Target, a galactoside O-acetyltransferase from Gammaproteobacteria: MDTLKYYTFILCGKKDARVARVLFNTCLISKRKRLNILRKAGLVVNYKTTIVEPFYFEQGNVNLTGRVFINANCVFLDAGKISIGNNTAIGPNVVLTTVTHPIHPEKRPKETICAPIHIGDNVWIGANSTILPGVSIGDNSVIAANSMVNTDVPPDTLYAGTPATLKNI

Starting design, a 71-residue minibinder: SLAAFVEFLVGYLGLKTPEQVREAFRVAYADKQDAGDEAETEEFQKPMEKDLDAFMKAFAQNSPLGKKILN

Predicted starting complex, target first:
Amino acid sequence: MDTLKYYTFILCGKKDARVARVLFNTCLISKRKRLNILRKAGLVVNYKTTIVEPFYFEQGNVNLTGRVFINANCVFLDAGKISIGNNTAIGPNVVLTTVTHPIHPEKRPKETICAPIHIGDNVWIGANSTILPGVSIGDNSVIAANSMVNTDVPPDTLYAGTPATLKNI
Amino acid sequence: SLAAFVEFLVGYLGLKTPEQVREAFRVAYADKQDAGDEAETEEFQKPMEKDLDAFMKAFAQNSPLGKKILN
């Protein structure tokens, strides 16, 4: 029974991102309980936030401030910290990755490059976009659908494309 | 009822300490109230702690499991 799985994890379980991810994505339980699973795993999230399953995270190194909306099928590779500000909306199928590897084949399996992602307040990230390690996205900015963001985005701008560049509105 | 559900959880999960029982009550209480961020306020916590104290006394006095855990 999914309610019993929830109480078992919350009251008796270890802080374990892998277990939490499975429970978050598979249990038929209230929104409040699903957010408590994430909090147990180490995510900073309040009850104003909505996260639509499925949601992938690896370590729980995610800080959501205030009201955040994360649509379905998002992937957070959070070895580095991912922070997202108030009133930000993340479209479906968005990847936030704090990790990558060197391009050269001999270095690729030996090295992991890790850098945090910061997304400001009132940002809108369109569907199917990818945000790369170390990127900061300023307040009120928009990332168009199907974009790859590999540079910092100033506040109050629209970025689009692969790679994403400033667009005039 | 909440009391019956918490007693069920204590037995089902094999909770052994008073602190585990209190935590089970607090989590279940907040879930039953569907409480969000207001659960961190004194306005929510004071009535909850009063109900928790009453639960712990009744559990210790009237339940074989409560007697075992709470002496």

The site has a largely hydrophobic side and a polar side. The first is a helical stretch of the target carrying Leu4, Tyr6, Tyr7, Thr8, Ile10, Leu11 and Cys12. The second consists of helical Arg32, Lys33, Asn36 and Arg39, together with Asn46 and Tyr47 in a loop.

In the starting design, the binder's first helix lays Phe5 and Leu9 against target Tyr7, Phe8 and Tyr12 against Leu4, and Leu13 against Thr8, Leu11 and Cys12. From its second helix, Ala24 meets target Leu11, Val27 meets Tyr7, Ile10 and Leu11, and Asp31 reaches both Tyr6 and Tyr7 as well as Arg32 and Lys33. In the binder loop that follows, the backbone of Ala35 hydrogen-bonds to target Arg32, and Asp37 to the backbone of Tyr47.

Every structure and binding effect here is computed by a structure prediction model, and none is measured. Mutations are always in the binder, and each mutant is built on the running best, initially the starting design.

The first mutant has methionine in place of Leu9 and glutamate in place of Ala24. Predicted recognition of the target is far poorer than in the running best. Leu9 lay against target Tyr7 and Ala24 against Leu11, but the model cannot place the mutant with any confidence. Pushing a carboxylate against a leucine is a plausible cause, although this pair does not separate the two mutations. Neither is kept.

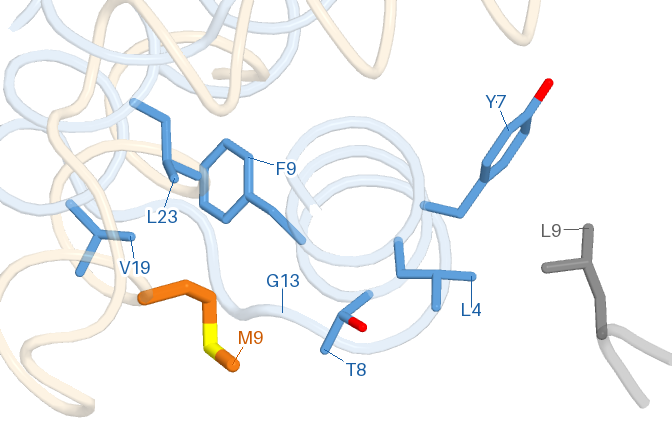
Methionine in place of Leu9, overlaid on the earlier pose near target Leu4, Tyr7 and Thr8, with the old side chain gray, the new one orange and target residues blue. Dashes in these pictures mark polar contacts in a single prediction; the description keeps to bonds found in a majority of the models.

With methionine in place of Phe5 and valine in place of Phe8, the modeled mutant looks like a worse binder than the running best. The two rings covered target Tyr7 and Leu4, respectively. Met5 only grazes Tyr7, and the short Val8 has no consistent contact with the target. Both replacements are hydrophobic, so the likely problem is lost size and shape at one or both positions. The phenylalanines stay.

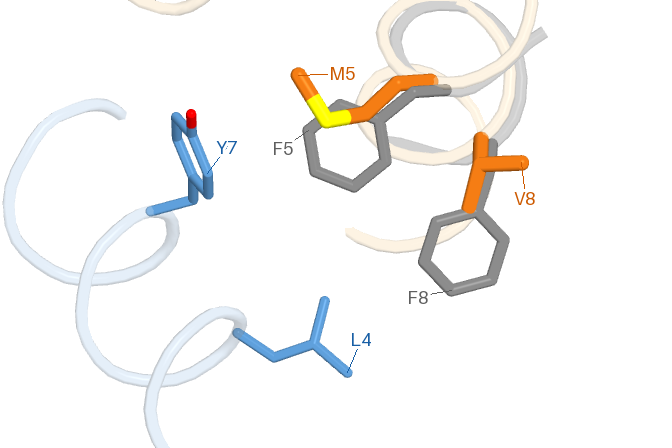
Methionine in place of Phe5 and valine in place of Phe8, with target Leu4 and Tyr7.

The model suggests that phenylalanine in place of Leu15 greatly loosens binding. Leu15 sits in the loop after the binder's first helix and only brushes target Cys12, yet the mutant has no reliable docked position. So light a contact does not explain the loss. Perhaps the leucine helps position the neighboring helices in a way that a rigid ring cannot. Leu15 is retained.

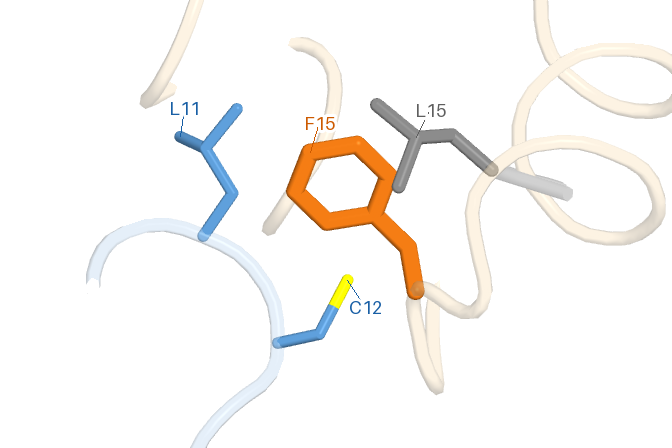
Phenylalanine in place of Leu15, overlaid on the earlier pose beside target Leu11 and Cys12.

Here's the deal with glutamate in place of Ala39: it is predicted to bind the target better. The alanine, in the loop after the second helix, made no lasting contact, whereas Glu39 forms a salt bridge with target Arg32. Binder Asp31 also settles against Tyr6, while Asp37 loses its hydrogen bond to the Tyr47 backbone. The new charge pair appears to outweigh that loss, and this mutant becomes the running best.

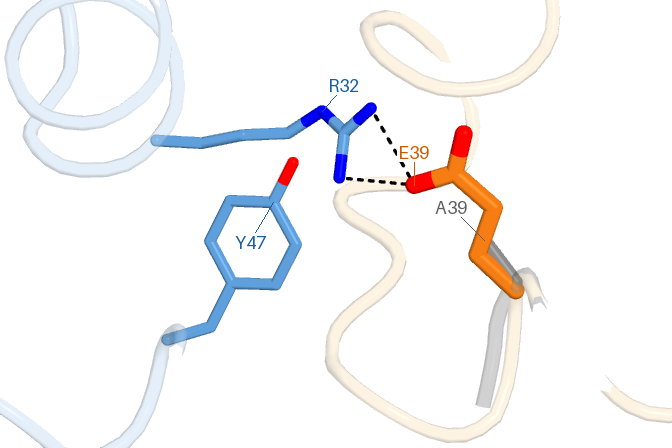
Glutamate in place of Ala39, with target Arg32 and Tyr47.

Next is asparagine in place of Glu39, which is computed to bind more weakly than the running best. The salt bridge disappears, leaving Asn39 in only glancing contact with target Arg32 and Tyr47. Asparagine is both neutral and shorter, so polarity alone seems insufficient without glutamate's charge or reach. Glu39 stays.

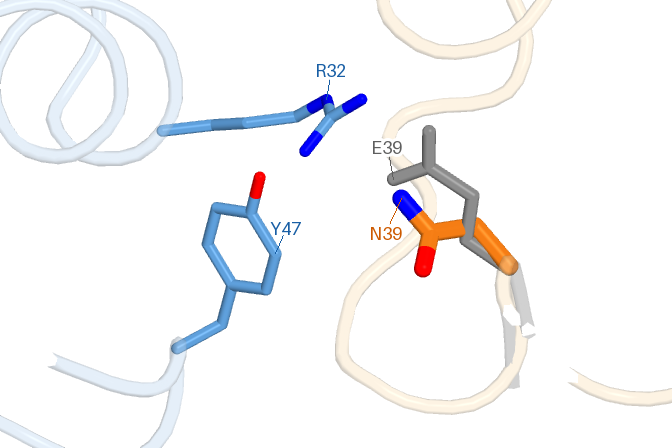
Asparagine in place of Glu39, with target Arg32 and Tyr47.

The verdict on phenylalanine in place of Leu9 with proline in place of Leu13 is sharply reduced predicted binding. These leucines covered target Tyr7, Thr8, Leu11 and Cys12 between them, and the mutant yields no trustworthy complex. Proline lacks the backbone NH that a helix uses for hydrogen bonding and may distort the first helix, while the ring at position 9 may crowd Tyr7. Either could be responsible, and both are dropped.

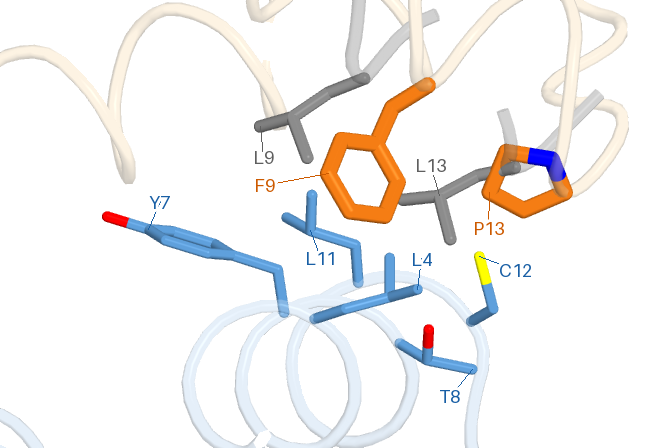
Phenylalanine in place of Leu9 and proline in place of Leu13, with target Leu4, Tyr7, Thr8, Leu11 and Cys12.

In the mutant with tyrosine in place of Asp34, modeled recognition is poorer than in the running best. Both side chains at this loop position merely skim target Arg32, and binder Asp31 gains a hydrogen bond to Asn36, so the contacts offer no clear reason. Removing a negative charge near Arg32 may cost some longer-range attraction. Asp34 remains.

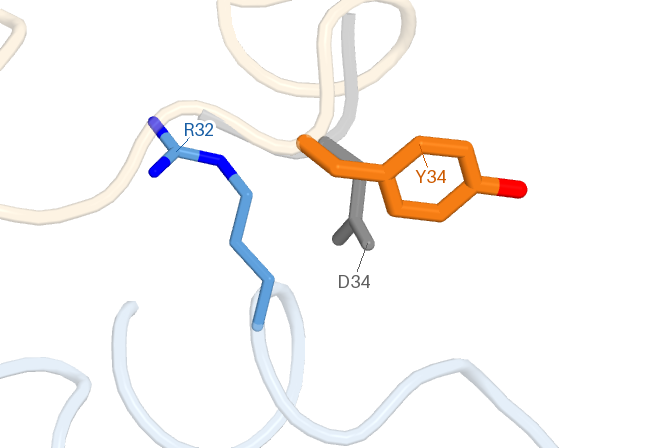
Tyrosine in place of Asp34, beside target Arg32.

With glutamate in place of Ala35, the prediction looks like a worse binder. The Ala35 backbone hydrogen-bonded to target Arg32, but Glu35 holds no contact with the target, and a new bond from binder Asp31 to Asn36 does not make up for it. A side-chain change can evidently disturb a backbone interaction, probably by shifting the loop. Simply adding acid near this arginine is not enough, and Ala35 is kept.

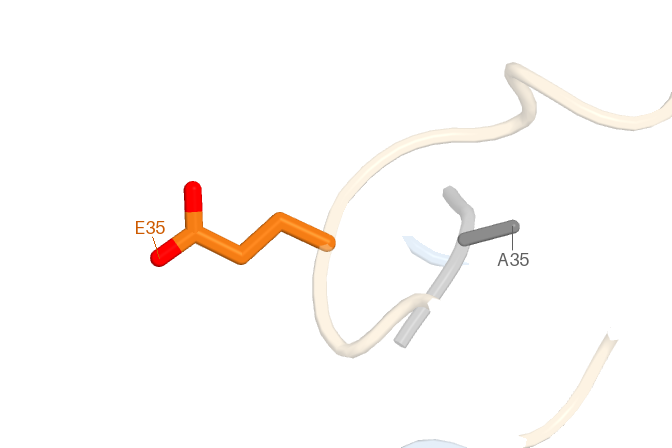
Glutamate in place of Ala35, with the old binder overlaid on the new pose and no target residue close enough to draw.

The modeled complex suggests that methionine in place of Leu13, together with serine in place of Ala28, loosens binding considerably. Met13 keeps the leucine's contacts with target Thr8, Leu11 and Cys12 and adds Tyr7, while Ser28 grazes Tyr7 just as alanine did. Those contacts do not account for the drop. A more flexible chain at 13 or a hydroxyl in hydrophobic surroundings at 28 might, but the pair cannot tell us which. Both are discarded.

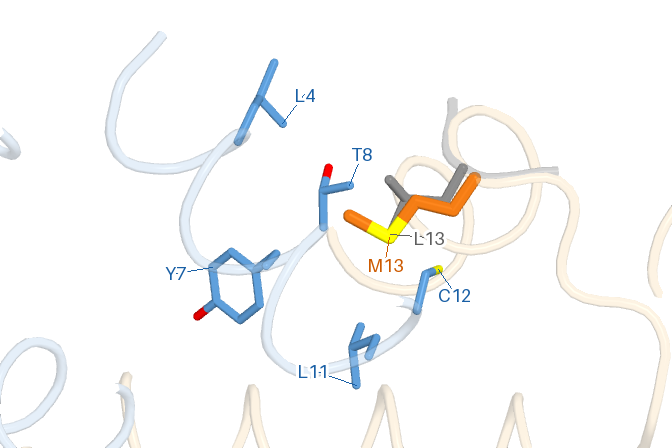
Methionine in place of Leu13, with target Leu4, Tyr7, Thr8, Leu11 and Cys12.

Here's the deal with serine in place of Ala24: it is expected to bind far worse. The alanine's methyl group rested against target Leu11, and with one added hydroxyl the model no longer finds a dependable binding mode. Both serine and the earlier glutamate add bulk and polarity, which suggests a snug spot with no partner for a polar group. Ala24 stays.

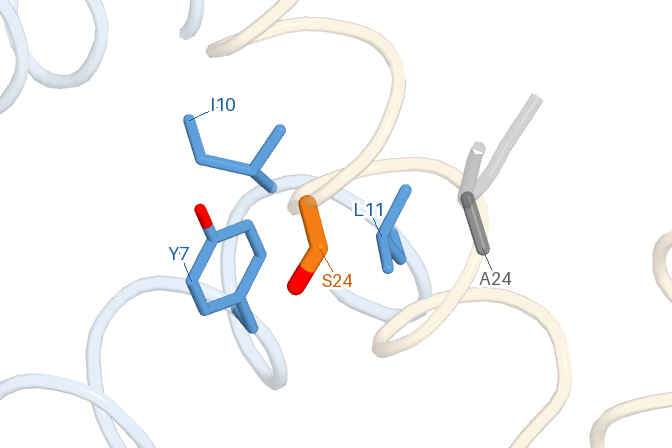
Serine in place of Ala24, overlaid on the earlier pose near target Tyr7, Ile10 and Leu11.

Now take valine in place of Ala28. This mutant is predicted to bind more strongly than the running best. From the second helix, alanine hardly reached target Tyr7, whereas valine makes full contact with it. The extra methyl groups probably fill spare room beside the ring and bury more nonpolar surface. Val28 joins Glu39 in the new running best.

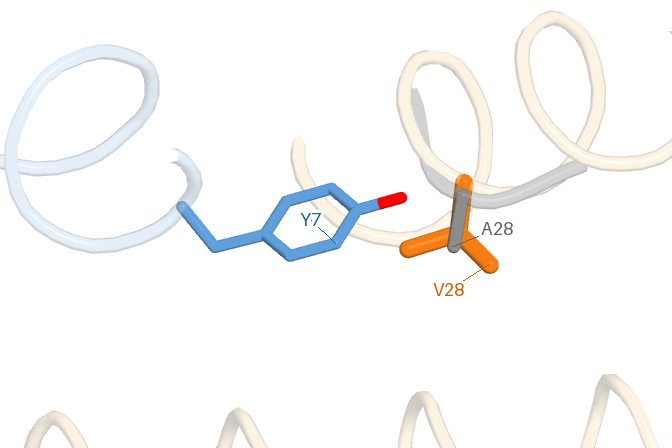
Valine in place of Ala28, beside target Tyr7.

The verdict on lysine in place of Leu15 is much weaker predicted binding. The light contact with target Cys12 vanishes, and binder Tyr12 also comes away from Leu4. Since both an aromatic and a charged replacement fare badly, Leu15 may have a structural role that depends on its particular shape. The lysine is not kept.

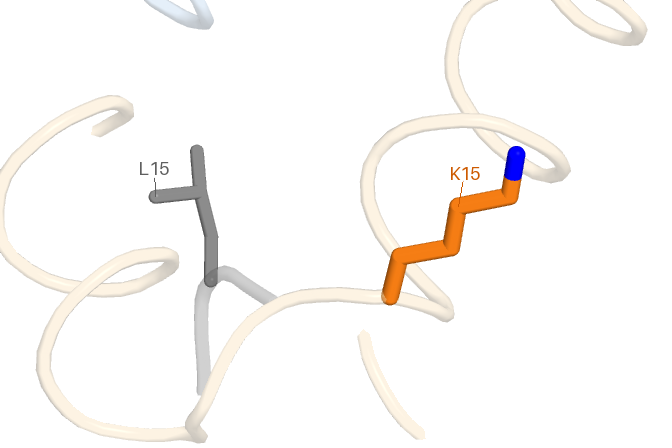
Lysine in place of Leu15, with the old binder overlaid on the new pose and no target residue near enough to show.

With glutamate in place of Asp31 and phenylalanine in place of Gly36, computed recognition is poorer than in the running best. By this point Asp31 hydrogen-bonds to target Tyr6, Tyr7 and Asn36 and forms a salt bridge with Arg32. Glu31 keeps the tyrosine bonds, but loses Asn36 and moves its salt bridge to Lys33. In the loop, position 36 trades a faint contact with Tyr47 for one with Arg32. Target Tyr7 also gains binder Leu13 as a neighbor and loses Val27. The longer acid may fit less well, or the loop may need glycine's flexibility. Neither mutation goes forward.

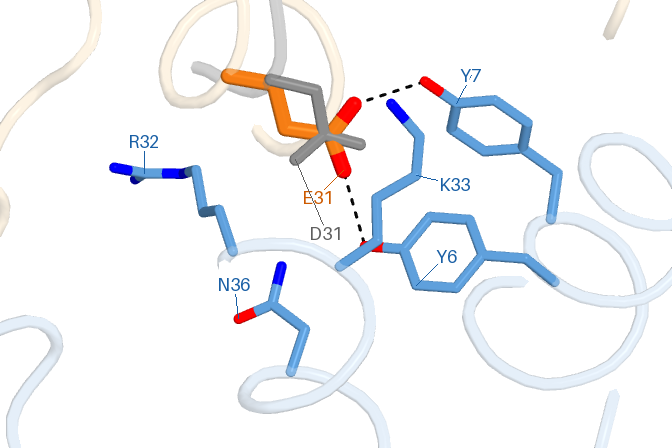
Glutamate in place of Asp31, with target Tyr6, Tyr7, Arg32, Lys33 and Asn36.

Methionine in place of Leu9, this time alone, looks like a worse binder in the model. Met9 still lies against target Tyr7 and now reaches Leu4 too, so touching more of the target does not guarantee a gain. Leucine's branched, less flexible side chain may simply fit better. The drop is smaller than in the first mutant, hinting that Glu24 added to the damage there, though the backgrounds differ. Leu9 stays.

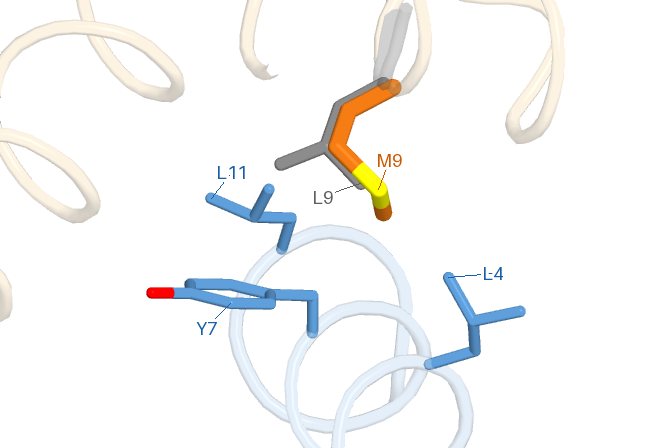
Methionine in place of Leu9, with target Leu4, Tyr7 and Leu11.

The modeled complex suggests that serine in place of Asp31 plus asparagine in place of Asp37 loosens binding drastically. Ser31 hydrogen-bonds to target Tyr7 and Lys33, but the Arg32 salt bridge and the bonds to Tyr6 and Asn36 are gone. Asn37 gains a hydrogen bond to Asn46, which the aspartate only brushed. The broken network at 31 is the likelier culprit, although both mutations remove negative charge near a basic surface. Both aspartates remain.

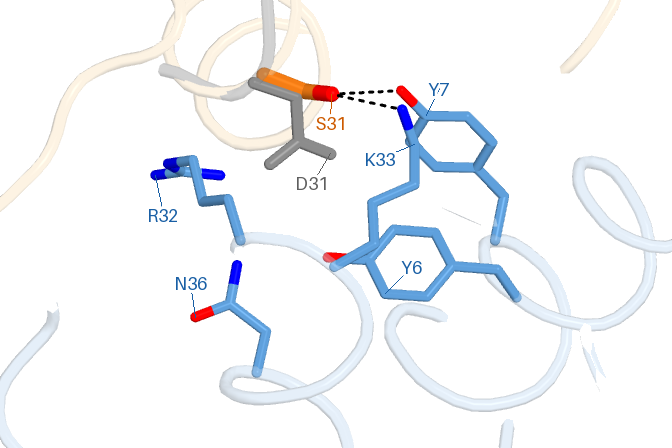
Serine in place of Asp31, with target Tyr6, Tyr7, Arg32, Lys33 and Asn36.

Here's the deal with aspartate in place of Asn62: predicted binding is about the same. The position is in the binder's third helix, and neither side chain engages the target, so the extra charge has no evident partner. The running best keeps Asn62.

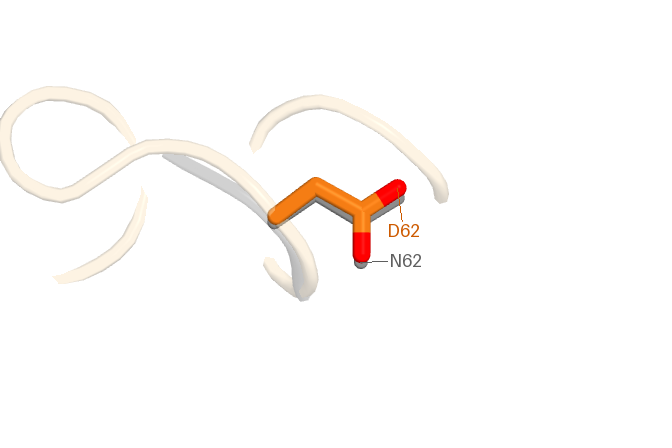
Aspartate in place of Asn62, with no target residue close enough to draw.

Next comes histidine in place of Gln33 with alanine in place of Glu39. This mutant is computed to bind more weakly than the running best. Position 33, in the second helix, stays clear of the target either way, while Ala39 gives up the salt bridge to Arg32. That loss fits the earlier results at position 39, although a contribution from histidine cannot be excluded. Neither is adopted.

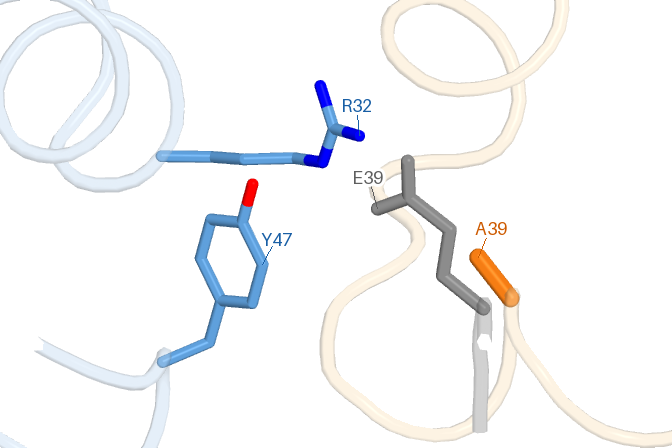
Alanine in place of Glu39, with target Arg32 and Tyr47.

The verdict on glutamate in place of Asp37 with asparagine in place of Glu40 is improved predicted binding. Asp37 had only marginal contact with target Asn46, Tyr47 and Lys48. Glu37, longer by one methylene, forms a salt bridge with target Arg39, nestles against Asn46 and Tyr47, and restores the hydrogen bond to the Tyr47 backbone. Loop position 40 has no stable target contact before or after. The contacts point to Glu37, but the mutations were not tested separately, and both are carried forward.

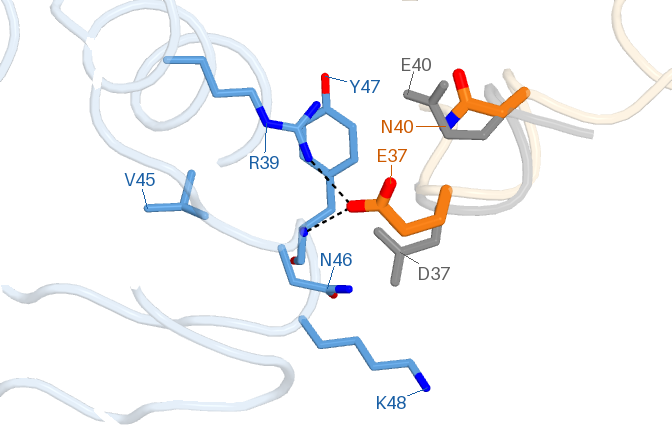
Glutamate in place of Asp37 and asparagine in place of Glu40, with target Arg39, Val45, Asn46, Tyr47 and Lys48.

That mutant is the best design overall, with valine in place of Ala28, glutamate in place of both Asp37 and Ala39, and asparagine in place of Glu40. Its interface is modeled with confidence, and it is predicted to bind far better than the starting design.

Final design: SLAAFVEFLVGYLGLKTPEQVREAFRVVYADKQDAGEEENTEEFQKPMEKDLDAFMKAFAQNSPLGKKILN

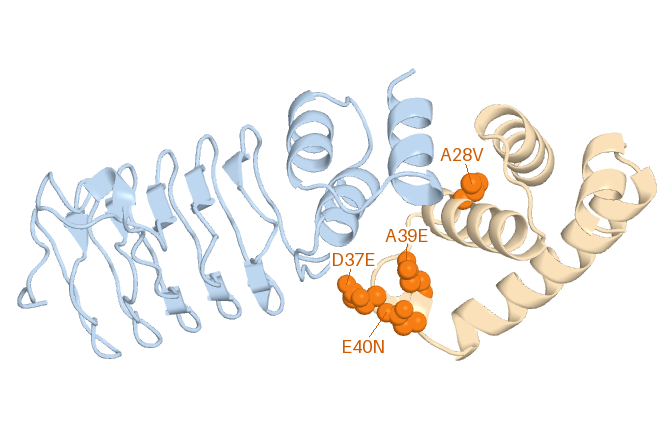
The whole final complex, with the target pale blue, the binder pale orange and side chains that differ from the start as orange spheres.

For this target, the predictions favor closely fitted nonpolar side chains over Leu4, Tyr7 and Leu11. On the binder, that means aromatics at 5, 8 and 12, leucines at 9 and 13, a small alanine at 24, and valines at 27 and 28, with Leu15 preserved just outside the main contact. Tyr12 and Val27 were never varied, and 5, 8 and 13 changed only in paired mutations, so the evidence there is less direct.

On the polar side, the predictions favor acids that reach a specific partner: binder Asp31 among target Tyr6, Tyr7 and Arg32, Glu39 paired with Arg32, and Glu37 reaching target Arg39 and the Tyr47 backbone. They also favor keeping Asp34 and Ala35 in the loop. They argue against polar groups at 24, against methionine as an automatic substitute for leucine, and against neutralizing the acids around Arg32, and they show no benefit from an added charge with nothing to pair with.